Editing a nanobody against a Marivita Hpt domain

The target is an Hpt domain-containing protein from Marivita sp.: MAVAAPEYIDPSSLAELRAVLDAEVLLGLMSKFIQDTETGLDTVEQGTSSDMEMAEILHKIAGSAAALGVVRFRQELIAAENALRNGQNTQANELIEGLRSTWNETKNRLNAAL

The starting nanobody, numbered sequentially rather than by an antibody scheme: QVQLQESGGGLVQAGGSLRLSCAASGTISNIILMGWYRQAPGKERELVASIFAEIDLLYADSVKGRFTISRDNAKNTVYLQMNSLKPEDTAVYYCAVIRWSSENPGEAYTYWGQGTQVTVSS

Co-folded model of the target and the binder:
Amino acid sequence: MAVAAPEYIDPSSLAELRAVLDAEVLLGLMSKFIQDTETGLDTVEQGTSSDMEMAEILHKIAGSAAALGVVRFRQELIAAENALRNGQNTQANELIEGLRSTWNETKNRLNAAL
Amino acid sequence: QVQLQESGGGLVQAGGSLRLSCAASGTISNIILMGWYRQAPGKERELVASIFAEIDLLYADSVKGRFTISRDNAKNTVYLQMNSLKPEDTAVYYCAVIRWSSENPGEAYTYWGQGTQVTVSS
Repeated sequence: MAVAAPEYIDPSSLAELRAVLDAEVLLGLMSKFIQDTETGLDTVEQGTSSDMEMAEILHKIAGSAAALGVVRFRQELIAAENALRNGQNTQANELIEGLRSTWNETKNRLNAAL
Repeated sequence: QVQLQESGGGLVQAGGSLRLSCAASGTISNIILMGWYRQAPGKERELVASIFAEIDLLYADSVKGRFTISRDNAKNTVYLQMNSLKPEDTAVYYCAVIRWSSENPGEAYTYWGQGTQVTVSS
């Protein structure tokens, strides 16, 4: 890590993915990740899910983010997931409120990398 | 590293079904993709079905609705249920795992099974 704040996307990870995956496959995985993340965040933001249901949603998105070299958003997802699982309701709400802004910038960078 | 053992291929009539299995052993953390590719004679190898994280399932358009990929995490085994088989599904099917290396950060490795022949007759 060469920077003080985490990057949105690790550029060396993305380069390696291009080397090991066909372009069509990588495009499909990135598109699916974007679609599923949008759906998951919409569900969490509705406020009708239990803490554990929300934690599972964030957990799955974080796993996909890790596989794609998505760094900052993944770190925020993990923090929100942990706060939910630990019953830290105020902290969890604050962390969840921040997810969409980080996600929007992440999505823009993923789309630009396509 | 990763060892992949495939089974379940064979000869089947059009409209029939087969179930492929792929048992993975060795270092199976940091998975990018687990799944199935196929290569028909004279064609390039193509992704058929894959698991990308637990909630991300990706299928080739030609198999959507007919093939289902699944995973048994306890056995580290990936299955491909192939229904309504067509002659154009005839190919060698390969199990694949792509993972990030724990030992060499930033590097990814692809591991392949030996392949199993699926032949769909008219």

All structures here are computed rather than measured, so read every effect on binding as a prediction.

1. Binder Ile32 in CDR1 rests against target Leu17, while Leu57 in CDR2 grazes target Lys32. Does Ile32Met/Leu57Ile damage binding? It does: predicted binding suffers greatly, and the starting design remains the reference, the best so far. The candidate has no reliable placement on the target, so contacts cannot explain the loss.

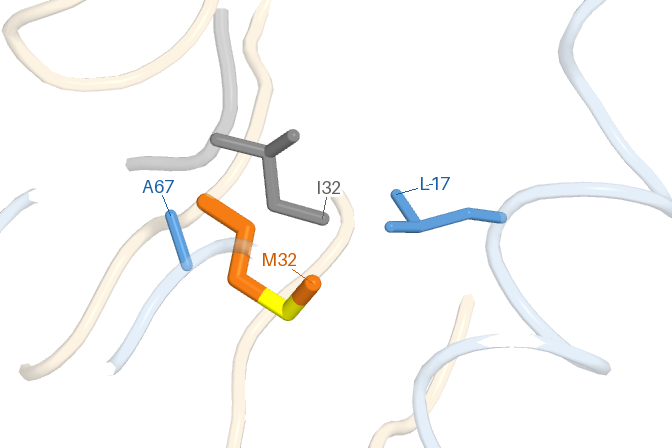
Ile32Met beside target Leu17 and Ala67, with the old side chain gray, the new one orange and target residues blue. In every panel, a dashed line is a polar contact in that particular model; some don't hold up in repeat predictions, and the text doesn't count them.

2. Ser50 in CDR2 makes no lasting contact with the target. Does Ser50Ala strengthen binding? No, predicted binding stays about the same, and the edit is not kept. Alanine forms no stable contact either, so the hydroxyl probably matters little.

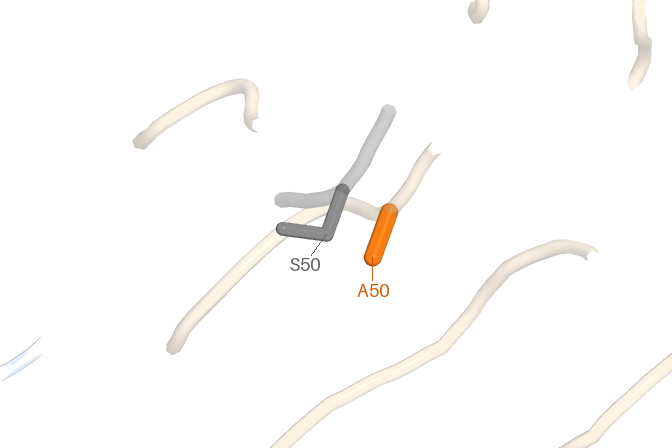
Ser50Ala, with no target residue near enough to draw.

3. Asp56 in CDR2 touches target Lys32, lies near the like-charged Asp36 and hydrogen-bonds to Ser64. Ala108 in CDR3 meets target Val20 and Glu16, bonding to the latter through its own backbone. Does Asp56Phe/Ala108Leu compromise binding? Yes, severely in the prediction, and the reference stands. No dependable pose emerges; a lost hydrogen bond or added bulk could be responsible.

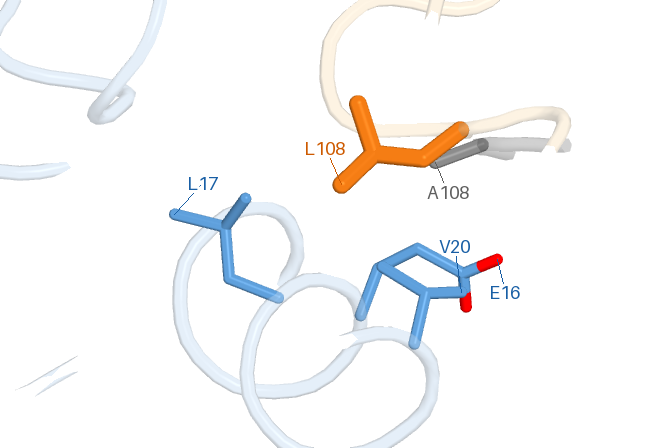
Ala108Leu, laid onto the reference pose, with target Glu16, Leu17 and Val20.

4. Leu33 in CDR1 brushes target Leu21, Val25 and Leu29. After Leu33Trp, does the binder attach better than before? No, it is predicted to attach far less well, and leucine stays. The binding position becomes uncertain, perhaps because the indole is too large for this hydrophobic spot.

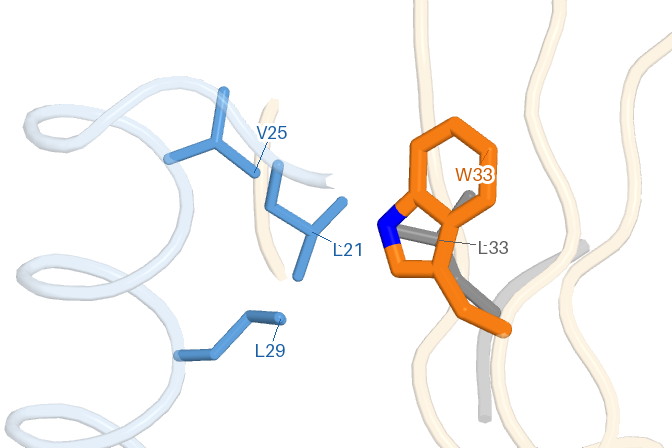
Leu33Trp with target Leu21, Val25 and Leu29.

5. In CDR2, Phe52 lies against target Leu29, Ser64, Ala67 and Leu68, and Ile55 against target Lys60. Does Phe52Leu/Ile55Leu give a stronger binder, a weaker binder or no change? A stronger predicted binder, which becomes the reference. Leu52 touches target Ser64 and Leu68, and its backbone hydrogen-bonds to that serine. Leu55 reaches target Ile61 as well as Lys60, while binder Leu33 settles against target Leu29. The two leucines may seat the loop better on the helices, though neither is tested alone.

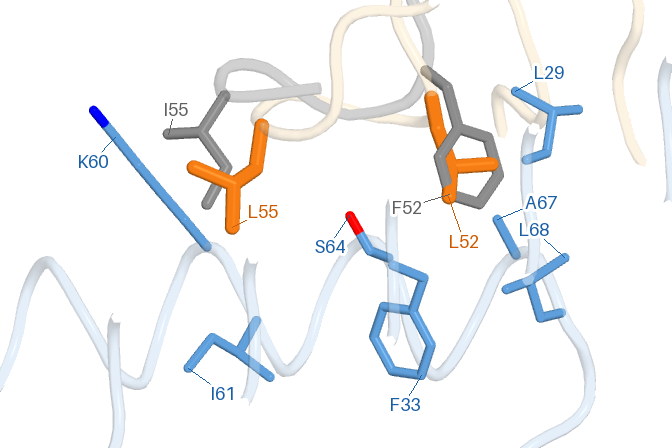
Phe52Leu/Ile55Leu with target Leu29, Lys60, Ile61, Ser64 and Leu68.

6. Binder Ile32 now touches target Leu17 and Ala67, and Leu33 touches target Leu29. Does Ile32Lys/Leu33Tyr harm binding? It does: modelled binding suffers badly, and both edits are dropped. The binder shifts, putting Lys32 on target Ala66 and Tyr33 on target Val20 and Leu21, while Leu52 leaves target Ser64 and Leu68. Charge or bulk on this nonpolar patch may force the move.

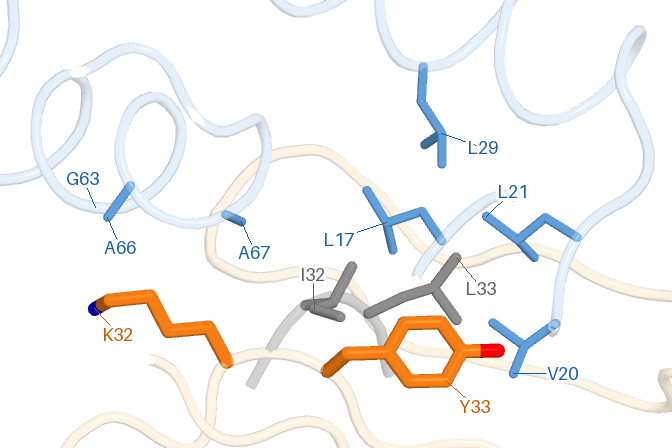
Ile32Lys/Leu33Tyr with target Leu17, Val20, Leu21, Leu29, Ala66 and Ala67.

7. Leu58 in CDR2 covers target Gly28 and Leu29, and Ile98 in CDR3 meets target Leu21. Does Leu58Asn/Ile98Met strengthen binding? No, predicted binding gets much weaker, so the reference holds. The candidate cannot be placed reliably. Polar asparagine may suit that surface poorly, but methionine could share the blame.

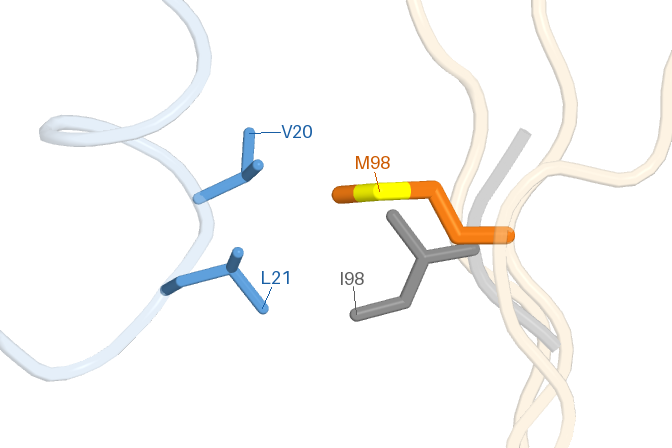
Ile98Met, laid onto the reference pose, with target Val20 and Leu21.

8. In CDR3, Trp100 lies across target Ser13, Glu16 and Leu17 and hydrogen-bonds to the Ala67 backbone, while Thr110 skims target Val20. Does Trp100Ile/Thr110Trp compromise binding? Yes, computed binding is heavily compromised, and neither edit is kept. There is no trustworthy pose to inspect, though an isoleucine side chain cannot supply that hydrogen bond.

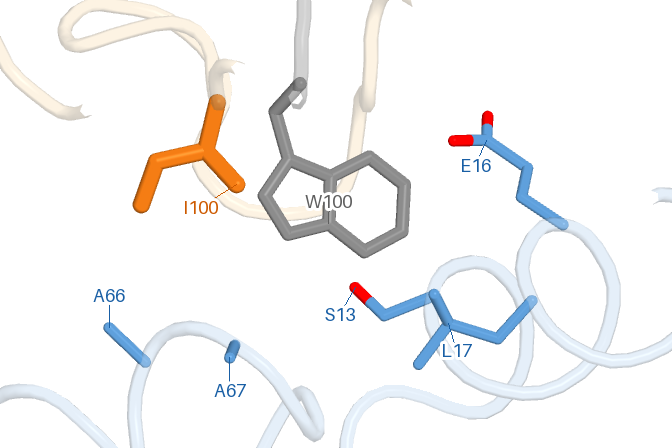
Trp100Ile with target Ser13, Glu16, Leu17 and Ala67.

9. Binder Trp100 therefore still spans target Ser13, Glu16 and Leu17. After Trp100Arg, does the binder attach better? Yes, it is predicted to attach better, and this becomes the reference. Arg100 forms a salt bridge with target Glu16 and hydrogen-bonds to the backbones of Ser13 and Ala67. Binder Gly106 takes over from Ala108 as a backbone partner of target Glu16. Arginine's positive charge and several hydrogen-bond donors probably suit this acidic site better than the indole does.

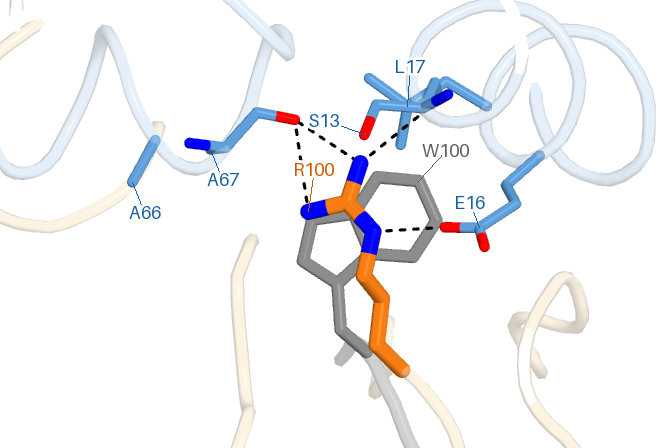
Trp100Arg with target Ser13, Glu16, Leu17 and Ala67.

10. Binder Leu33 leans on target Leu29, which binder Ser50 only just reaches. Is the Leu33Val/Ser50Ala candidate stronger, weaker or unchanged? Stronger, by prediction, and both edits join the reference. Their own contacts stay alike, but binder Leu52 regains packing against target Ser64, lost in the previous step, and Thr110 hydrogen-bonds to the target's Val20 backbone. Smaller side chains may allow a closer fit. The earlier neutral Ser50Ala points toward valine, although the background differed.

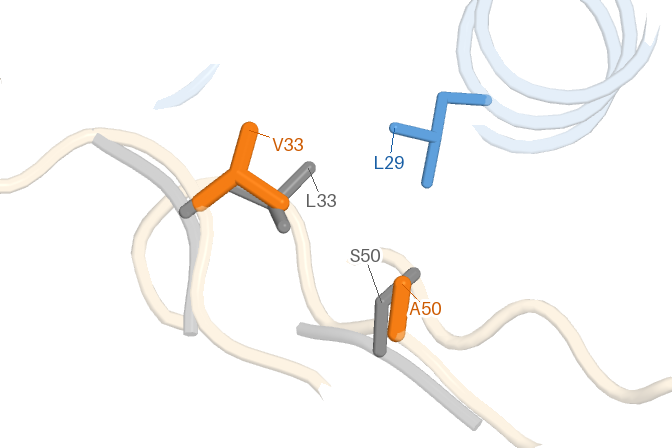
Leu33Val/Ser50Ala with target Leu29.

11. Binder Leu55 contacts target Asp36, Lys60 and Ile61; binder Asp56 contacts target Lys32 and Phe33 and bonds to Ser64. Does Leu55Trp/Asp56Glu damage binding? It does: predicted binding suffers, and the reference is unchanged. Trp55 retains only target Lys60. Glu56 keeps the bond to target Ser64 and stays near Asp36, but binder residues 32, 33 and 52 each lose a contact. The larger pair may disturb the surrounding fit.

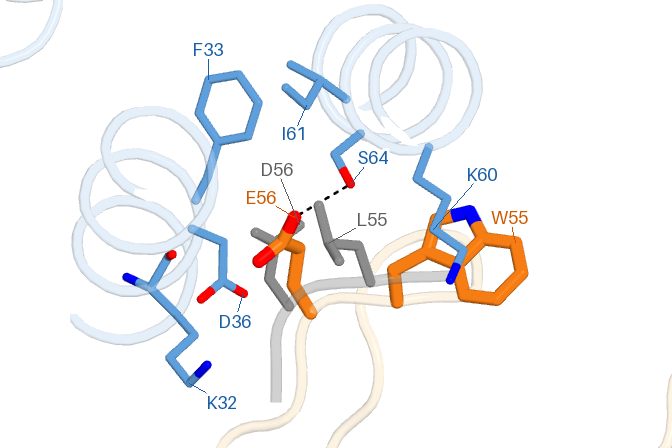
Leu55Trp/Asp56Glu with target Phe33, Asp36, Lys60, Ile61 and Ser64.

12. Ala53 in CDR2 sits on target Ser64, and Leu55 on target Asp36, Lys60 and Ile61. Does Ala53Pro/Leu55Ile strengthen binding? No, modelled binding gets far weaker, and the candidate is set aside. Pro53 touches target Ala67 instead, binder Leu52 loses that same alanine, and Ile55 misses target Ile61. Proline's rigidity or isoleucine's branching near the backbone may distort the loop.

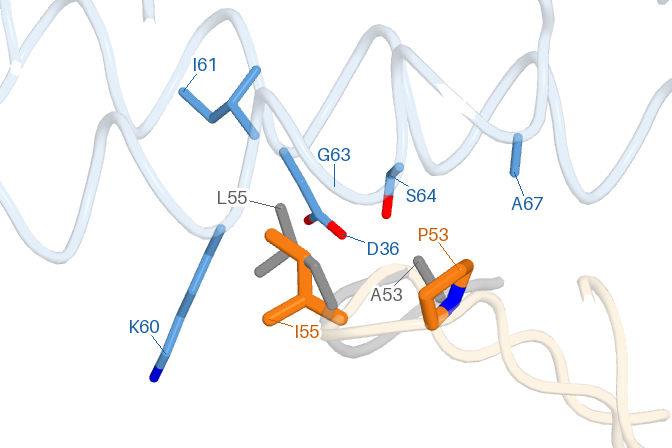
Ala53Pro/Leu55Ile with target Asp36, Lys60, Ile61, Ser64 and Ala67.

13. Binder Ala53 touches target Ser64, and Ile98 touches target Val20 and Leu21. Does Ala53Lys/Ile98Leu compromise binding? No, predicted binding is about the same, and the reference stays. Lys53 stretches over target Gly63, Ser64 and Ala67, and Leu98 adds target Leu17, while binder Leu52 loses target Ala67. The gains and the loss may cancel.

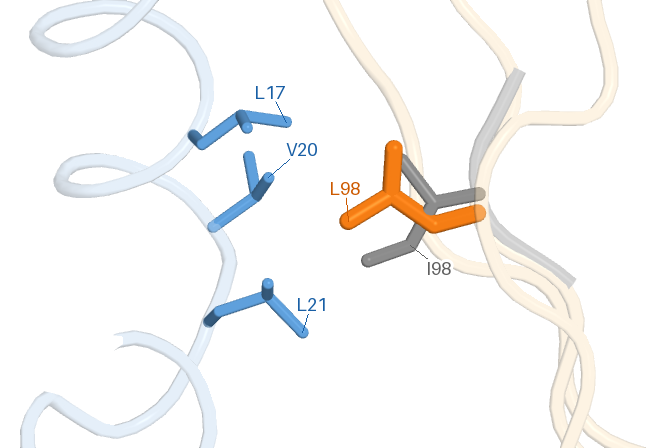
Ile98Leu with target Leu17, Val20 and Leu21.

14. Binder Asp56 hydrogen-bonds to target Ser64 but sits near the negative charge of target Asp36. After Asp56Ile, does the binder attach better? No, it is expected to attach far less well, and aspartate stays. Ile56 touches target Lys32, Phe33, Asp36 and Ser64 without the hydrogen bond, and binder residues 32, 33 and 52 again lose contacts. A short polar anchor seems worth more than relief from charge repulsion.

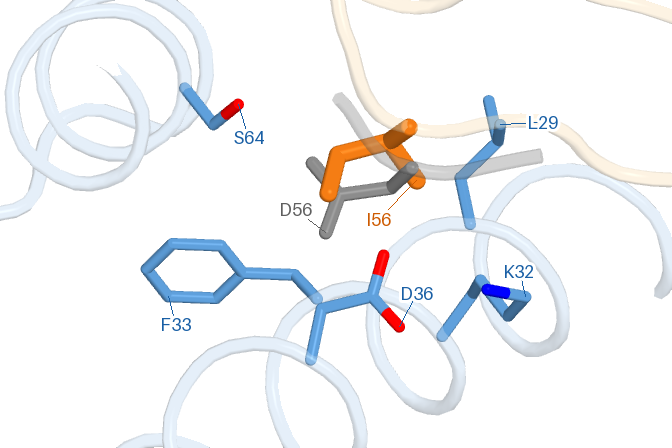
Asp56Ile with target Lys32, Phe33, Asp36 and Ser64.

15. Binder Ala50 grazes target Leu29, while Asp56 meets target Lys32, Phe33 and Ser64. Where does Ala50Leu/Asp56Leu belong: stronger, weaker or no change? Much weaker in the prediction, so it is discarded. Leu50 only brushes target Leu21 and Val25, and Leu56 lies against target Leu29, Phe33, Ser64 and Leu68. Binder Glu54 gains a salt bridge to target Lys60, but this apparently cannot offset the missing hydrogen bond and contacts lost nearby.

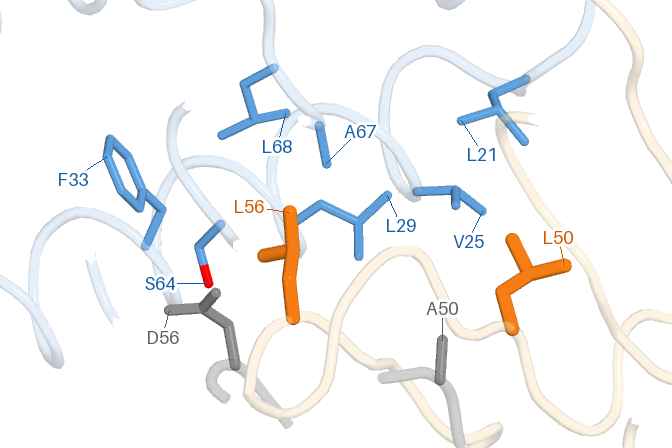
Ala50Leu/Asp56Leu with target Leu21, Val25, Leu29, Phe33, Ser64 and Leu68.

16. Binder Leu57 lightly touches target Lys32 and Asp36; Arg100 pairs with target Glu16 and bonds to the Ser13 and Ala67 backbones. Does Leu57Asp/Arg100Ser damage binding? It does: computed binding suffers greatly, and the reference remains. No convincing pose is found. Serine cannot form the salt bridge, and Asp57 might repel target Asp36.

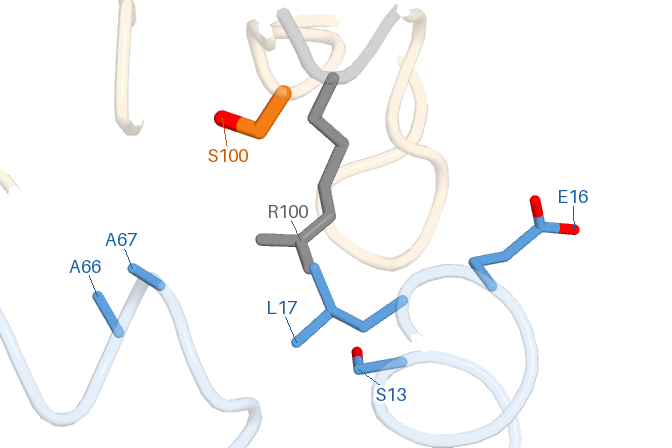
Arg100Ser with target Ser13, Glu16, Leu17 and Ala67.

17. Binder Asp56 hydrogen-bonds to target Ser64, and Thr110 to the target's Val20 backbone. Does Asp56Arg/Thr110Leu strengthen binding? No, predicted binding gets far weaker, and neither edit is adopted. The placement is uncertain, but leucine lacks threonine's hydroxyl, and arginine may be too long despite the opposite charge of target Asp36.

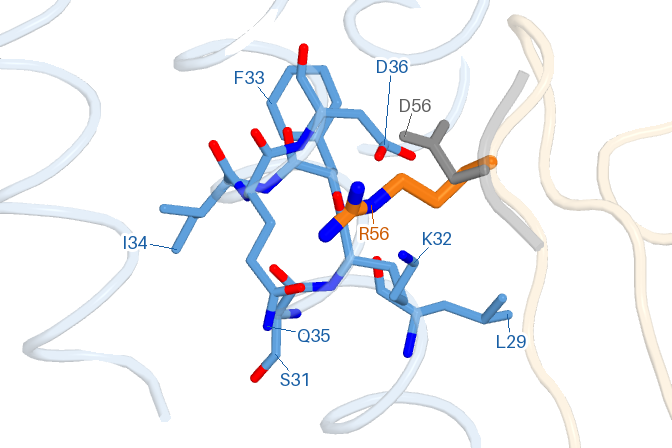
Asp56Arg, laid onto the reference pose, with target Leu29, Lys32, Phe33 and Asp36.

The best design carries Leu33Val/Ser50Ala/Phe52Leu/Ile55Leu/Trp100Arg and is predicted to bind far better than the start, with a confidently modelled interface: QVQLQESGGGLVQAGGSLRLSCAASGTISNIIVMGWYRQAPGKERELVAAILAELDLLYADSVKGRFTISRDNAKNTVYLQMNSLKPEDTAVYYCAVIRRSSENPGEAYTYWGQGTQVTVSS

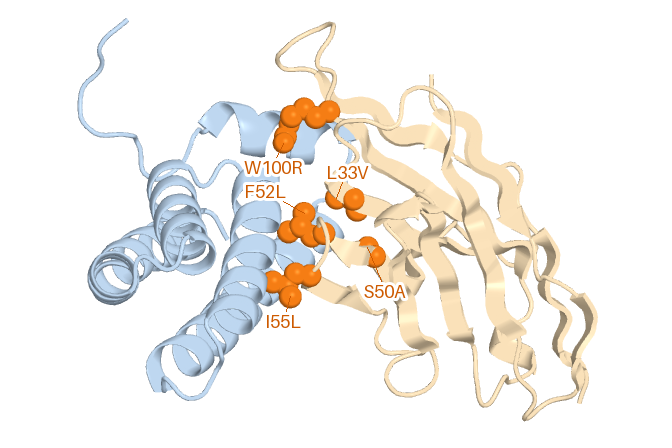
The final complex, with the target pale blue, the binder pale orange and side chains that differ from the start as orange spheres.

The predictions favor modest aliphatic side chains against this target's helices: binder Ile32 on target Leu17 and Ala67, Val33 and Leu58 on target Leu29, Leu52 on target Ser64, Ala67 and Leu68, Leu55 on target Lys60 and Ile61, and Ile98 on target Val20 and Leu21. Around these they favor polar anchors: a short Asp56 for target Ser64, a positive Arg100 for target Glu16 and nearby backbone, and possibly the Thr110 hydroxyl for the target's Val20 backbone.

They argue most directly against tryptophan at binder position 33 and isoleucine at 56, where every other replacement tried also belongs to a poorer candidate. With less certainty, because the edits come in pairs, they discourage lysine at 32, proline at 53, asparagine at 58, and isoleucine or serine at 100.